Tuning a minibinder against a Streptomyces glutamine amidotransferase

We begin with a 69-residue minibinder whose two helices lie against a loop-rich patch of a type 1 glutamine amidotransferase from Streptomyces.

Here is the target: MRVAFLVAPEGVEESELTGAWKAVTEAGGEAVLVSTWPGEVLSFRHLDKGERFVVDQVVGEVSAGMFDALVLPGGVANPDHLRTDEEAVDLVKDFVDQGRPVAAICHAPWLLIEAGAVRGRTLTSYPSLATDIRNAGGTWVDEPVRVDSSGPTTLITSRTPHDLPAFTEALVGVFTTAAAAGR

And here is our starting design: MSEREEVIRLIRQFERFLPRLRRKLAAAQAAARRNPTPRIRLRIAMIRRRQARARRKIAELKAWLRENQ

Predicted starting complex, target first:
Amino acid sequence: MRVAFLVAPEGVEESELTGAWKAVTEAGGEAVLVSTWPGEVLSFRHLDKGERFVVDQVVGEVSAGMFDALVLPGGVANPDHLRTDEEAVDLVKDFVDQGRPVAAICHAPWLLIEAGAVRGRTLTSYPSLATDIRNAGGTWVDEPVRVDSSGPTTLITSRTPHDLPAFTEALVGVFTTAAAAGR
Amino acid sequence: MSEREEVIRLIRQFERFLPRLRRKLAAAQAAARRNPTPRIRLRIAMIRRRQARARRKIAELKAWLRENQ
């Protein structure tokens, strides 16, 4: 399976990127780092600078059809930037509309809101997004992970890095099934 | 991948990026001709700043290649 990780040039929560990345690669998948700017992504550990990661592709160079699934790691500055980038939002929308599963953790569901993917869905997130999700027409729940299959694609959502074991287990299961169906 | 190969890859990545910024600029300029607003003017300015930054980065990387033959 080939999995896109969409991140901004800075501000992704390091453990949410590396934890999901490791889970995909250990399951035998290929992880691809997609960003809005060439070069490297600077990760954060909460508010402190973390490691840098090489950008494989710029968002305008890829389409949803090149991948089986999408991971949206969190942080605050990361999804705050991505939700203002038309190409990033369009890519997320295309994954959803083409029935390719999307996993989003922490504040990353801001991108699902911008893509119009939340109405009628049940999601979790970092708790501060609960009002945002409800305002967008979704139902917010306080769960370590929520798998929602009520729309065009399956959405997997989680709250914080503490939820990474549940998040990664769920996304590997869903992504593996989706990749097999496309073969 | 060697350090030289990484620099060459990055130059190519930025060189592919510039045409996309040109298209975004053209679209913003067309929108401004229809409905000029301060927001559209700011968007145009921001795209131009990104173009300048990308061109400057390409020049820096090419200079590095010349110095590290």

Every structure and outcome we discuss is a computed prediction, untested by experiment.

The binder's first helix makes most of the contact. Its F14 and F17 rest on the target's W37 and P38, with backbone hydrogen bonds on one side and salt bridges to target glutamates on the other. The second helix also reaches the target's W37. All mutations are in the binder, and each step starts from the best version so far, the working design.

1. We try R9->Y + F14->L, both in the first helix. R9 hydrogen-bonds to the backbone of the target's V55, and F14 covers its W37 and P38. Put simply, the pair is predicted to make this binder stick far less tightly. No reliable pose emerges, so we cannot separate the two effects, and we keep the starting design.

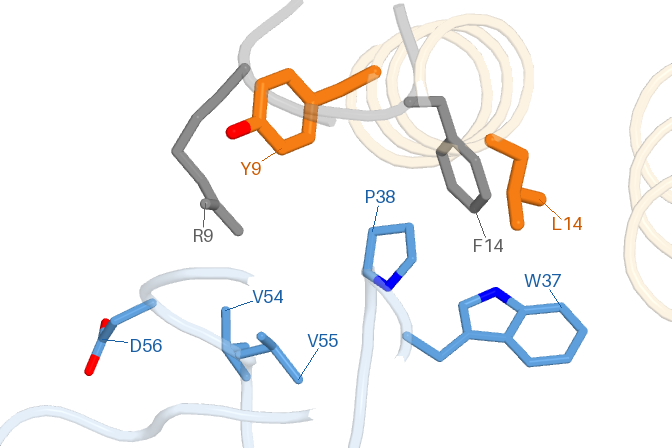
R9->Y + F14->L near the target's W37, P38 and V55, with old side chains gray, new ones orange and target residues blue. Only one of the repeated predictions is pictured each time, with dashes for its possible hydrogen bonds; some don't hold up in repeat predictions, and the text doesn't count them.

2. Next is R12->G + R50->K. R12 has no lasting target contact, while R50, in the second helix, lies against the target's W37 and hydrogen-bonds to its T36 backbone. The computed effect on binding is about neutral, and we adopt neither mutation. K50 keeps the packing without the hydrogen bond, which suggests that bond is dispensable.

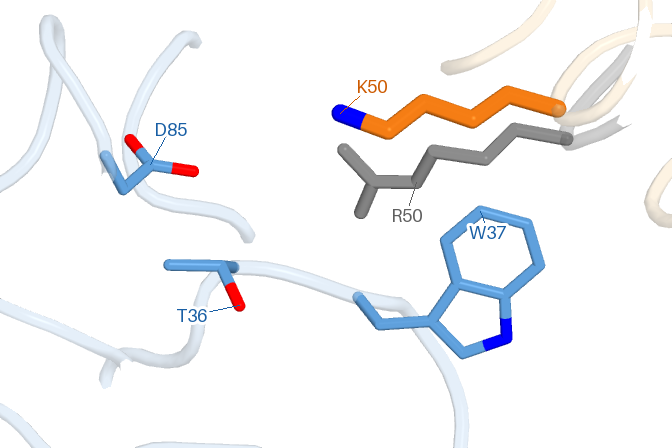
R50->K beside the target's T36, W37 and D85.

3. Now take L10->A + A59->R. L10 leans on the target's P38 from the first helix; A59, in the second, makes no steady contact. Of the working design and this variant, the better predicted binder is the variant, so both mutations go forward. A10 just grazes the target's G39, and R59 stays off the interface. Meanwhile, R9 gains a salt bridge to the target's D56, and E6 comes near the target's like-charged E40. Perhaps the smaller residue lets the helix settle better, though neither mutation is tested alone.

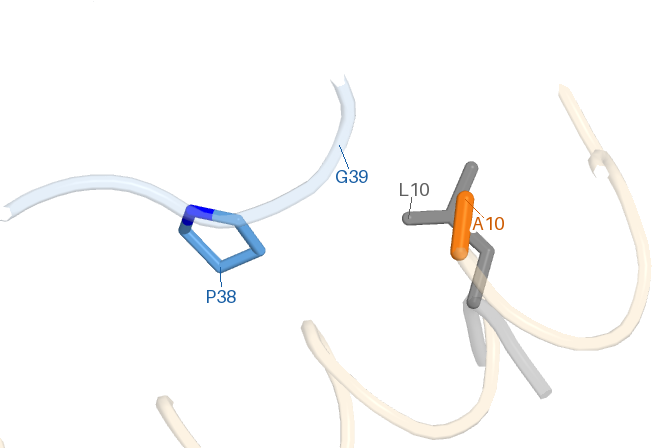
L10->A beside the target's P38 and G39.

4. R9->V + R16->Q replaces first-helix arginines that pair with the target's D56 and E61, respectively. In short, we expect a much looser hold, and the working design stands. The variant cannot be placed with confidence, plausibly because neutral side chains give up the attraction to those acids.

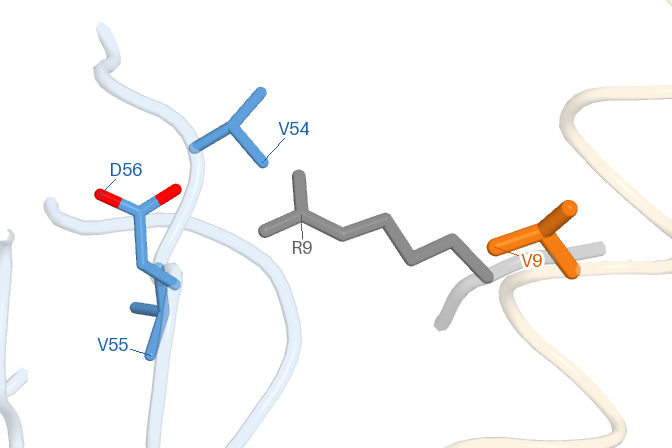
R9->V near the target's V54, V55 and D56.

5. With F14->W + R50->V, we change residues that both touch the target's W37, one from each helix. The predicted effect is strongly unfavorable for binding, and we drop the pair. There is no dependable pose to inspect. Tryptophan may be too bulky here, or valine too short to reach the target's ring.

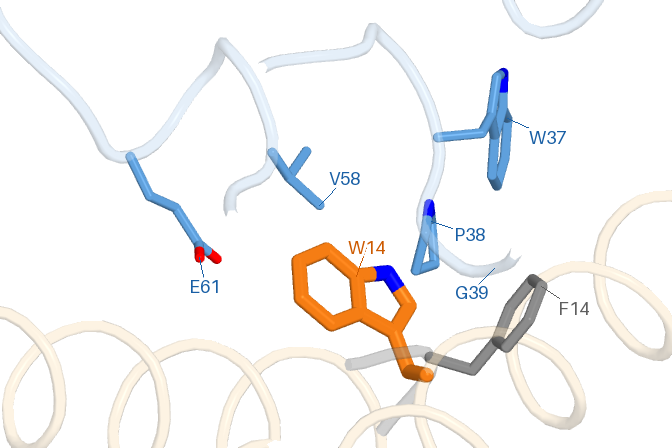
F14->W near the target's W37, P38 and V58.

6. Consider R9->S + R20->F. R9 pairs with the target's D56; R20, farther along the first helix, bridges to the target's E87 and meets its G60 through packing and a backbone hydrogen bond. Between the two designs, prediction favors the working design by far, so it stays. The variant's placement is uncertain, and losing either arginine's polar contacts could be responsible.

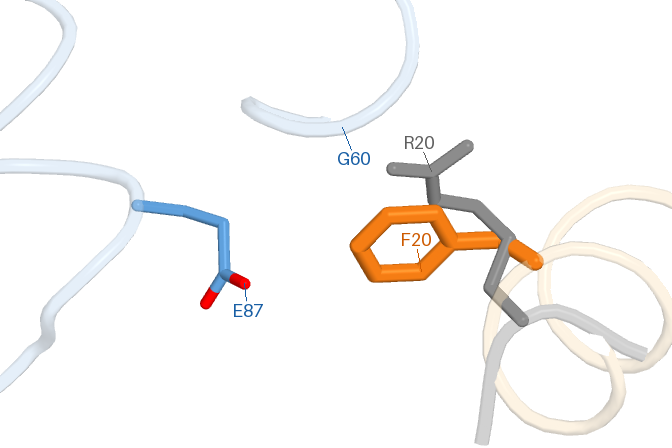
R20->F beside the target's G60 and E87.

7. In F14->Y + R20->F, the same arginine changes along with the ring covering the target's W37 and P38. Simply put, the modelled grip is far weaker, and we keep neither. Y14 retains that packing and F20 lies on the target's G60 and E87, but R50 loses its hydrogen bond to the target's T36. Tyrosine's hydroxyl may sit poorly in a nonpolar contact, although R20's polar contacts are gone too.

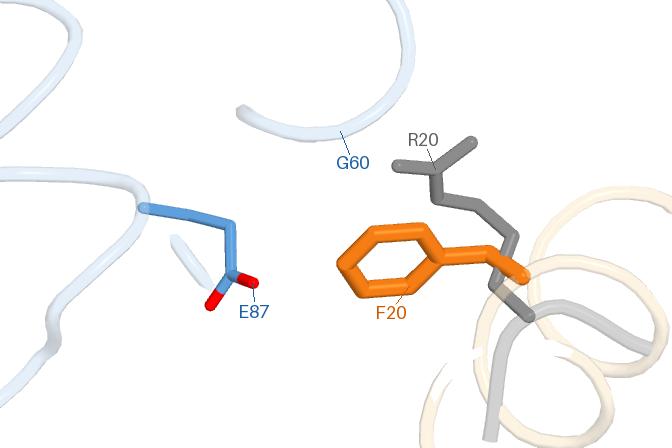
R20->F with the target's G60 and E87.

8. We turn to R9->Q + F17->V. R9 bridges to the target's D56, and F17 nestles among its W37, P38 and V58. The computed effect on binding is heavily unfavorable, so the working design remains. No convincing arrangement appears. Valine probably cannot fill the ring's space and is a poorer helix former, but the lost charge may also matter.

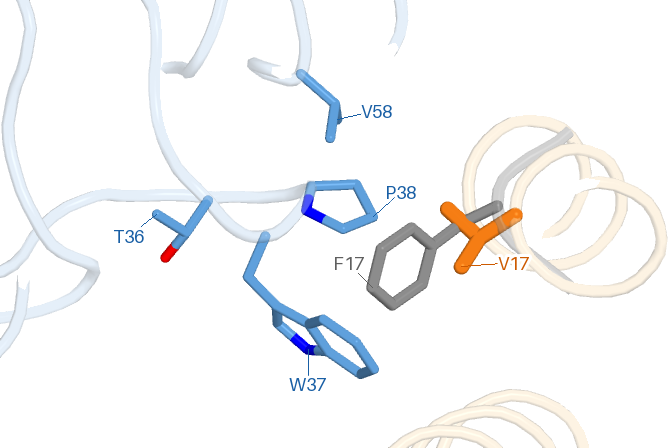
F17->V near the target's W37, P38 and V58.

9. Next comes R16->Y + A54->E. R16 pairs with the target's E61, while the binder's A54, in the second helix, brushes the target's W37. Of the two designs, the working design is much the better predicted binder, and we retain it. The variant finds no clear seat. Both mutations make the binder more negative, which likely suits this acidic patch badly.

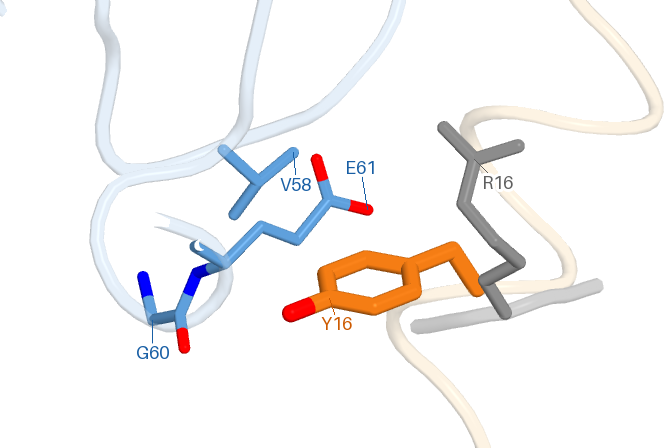
R16->Y, laid onto the earlier design's pose, near the target's V58, G60 and E61.

10. R9->K + F14->Y alters the arginine paired with the target's D56 and the ring on its W37 and P38. In plain terms, this binder is predicted to stick far less tightly, and we leave it behind. Yet K9 keeps the salt bridge, Y14 keeps the packing, and E6 no longer sits close to the target's E40. The contacts do not explain the result, though sharing Y14 with step 7 makes tyrosine a suspect.

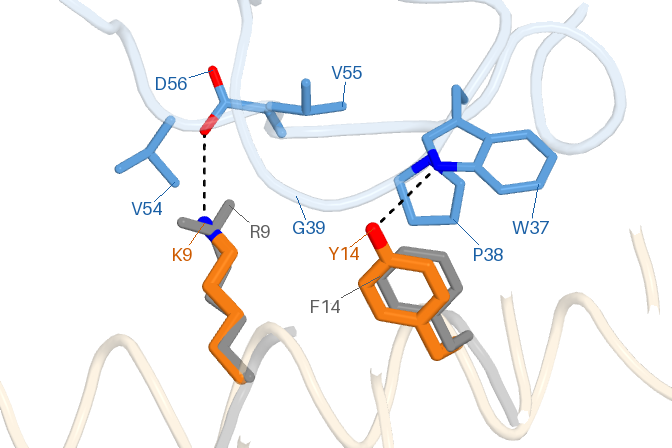
R9->K + F14->Y near the target's W37, P38 and D56.

11. Now we try F17->L + R20->Y. F17 touches the target's W37, P38 and V58, and R20 engages its G60 and E87. The expected effect is sharply unfavorable for binding, so neither goes forward. We get no trustworthy pose. Together with step 8, this hints that position 17 needs its ring, though both steps include another mutation.

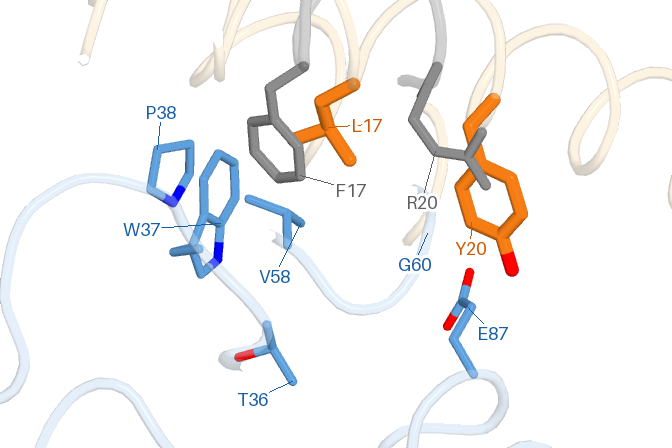
F17->L + R20->Y near the target's W37, P38, V58, G60 and E87.

12. Take E6->K + R20->F. E6, early in the first helix, rests on the target's V54 near its E40; R20 still holds the target's G60 and E87. Between working design and variant, the better computed binder is the variant, which becomes our working design. K6 keeps the packing and forms a salt bridge with the target's E40. F20 lies on the target's G60 and E87, and R9 now touches its V54. Turning repulsion into attraction is a likely reason, but we cannot isolate it from F20's contribution.

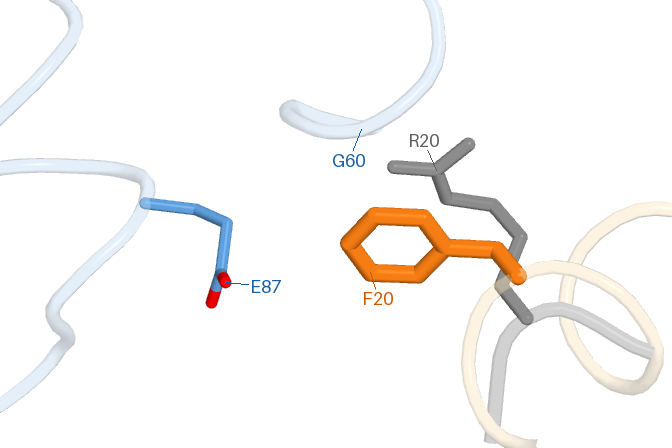
R20->F next to the target's G60 and E87.

13. F20->P + R43->E changes the ring on the target's G60 and E87 and a second-helix arginine that only skims its E86. Put simply, predicted binding becomes far weaker, and we discard both. Neither new residue holds a contact, K24 stops packing against the target's E87, and R50 loses a salt bridge to the target's D85. Proline probably distorts the helix, and glutamate may be repelled by the nearby acids.

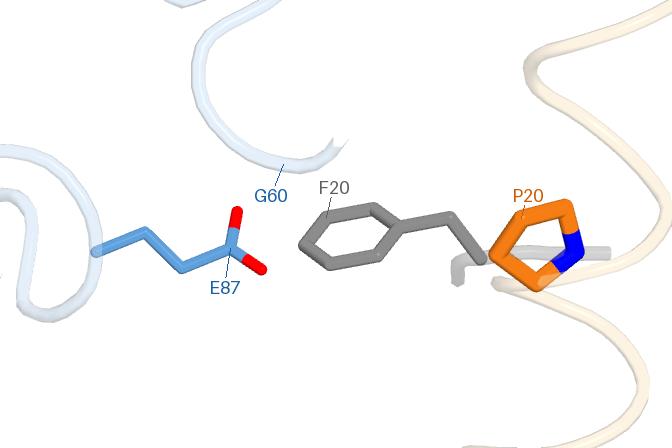
F20->P beside the target's G60 and E87.

14. We move to K6->V + A54->E. K6 contacts the target's E40 and V54, and the binder's A54 lightly touches the target's W37. The modelled effect on binding is very unfavorable, leaving the working design in place. Without a settled pose, we can only infer that losing the salt bridge, or putting an acid beside the target's tryptophan, is costly.

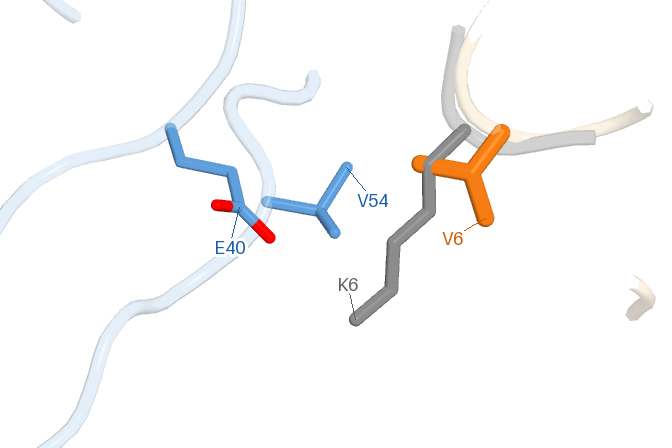
K6->V, laid onto the earlier design's pose, near the target's E40 and V54.

15. Here is R9->H + R50->K. R9 touches the target's V54, bonds to its V55 backbone and pairs with its D56; R50 engages the target's T36, W37 and D85. Of the two designs, the better predicted binder is the variant, and we carry both mutations forward. H9 keeps only the backbone hydrogen bond, K50 keeps the target's W37 and D85, and the binder's M1 now rests on the target's V54. Since K50 came with little change in step 2, histidine may be what helps, but the contacts offer no clear explanation.

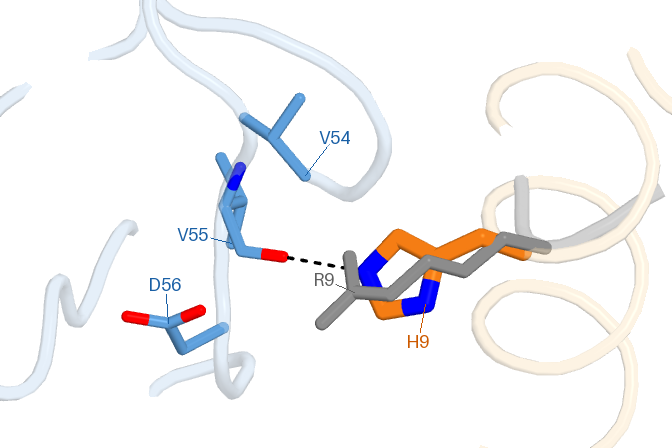
R9->H near the target's V54, V55 and D56.

16. We try K6->E + Q13->R. K6 pairs with the target's E40 and touches its V54; Q13, midway along the first helix, rests on the target's P38 and hydrogen-bonds to its G39 and V55 backbones. In short, we expect far looser binding and keep the working design. The variant has no well-defined pose. Earlier designs docked with E6, so arginine disrupting glutamine's close fit seems likely, perhaps compounded by renewed charge repulsion.

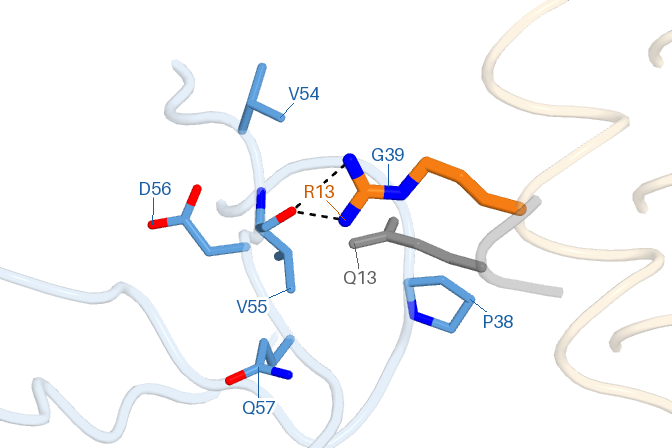
Q13->R near the target's P38, G39 and V55.

The best design overall carries E6->K + R9->H + L10->A + R20->F + R50->K + A59->R. It has a confidently modelled interface and is predicted to bind far better than the start.

Its sequence is: MSEREKVIHAIRQFERFLPFLRRKLAAAQAAARRNPTPRIRLRIAMIRRKQARARRKIRELKAWLRENQ

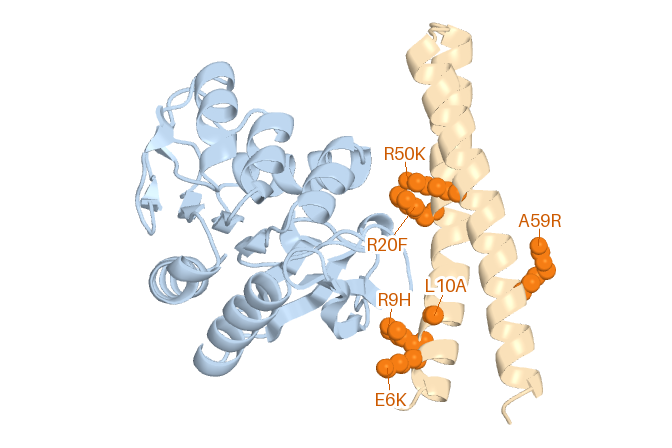
The whole final complex, with the target pale blue, the binder pale orange and side chains that differ from the start as orange spheres.

So what does this target want? Mutations come in pairs throughout, so our lessons about single positions are inferences. At the center, the predictions favor phenylalanines at binder positions 14 and 17 over the target's W37 and P38, glutamine at 13 for backbone hydrogen bonds, and a small residue at 10. At 9, histidine or arginine can reach the target's V55 backbone. Phenylalanine serves at 20, at least alongside K6.

Around that center, the predictions favor positive side chains facing the target's acids: binder K6 toward E40, R16 toward E61, K24 toward E87, R39 and R43 toward E86, and K50 toward D85. The long side chains of binder K50 and R53 also cover the target's W37. The predictions argue against resizing the central rings, adding a hydroxyl at 14, putting arginine at 13 or proline in the first helix, and placing acids at binder positions 6, 43 or 54.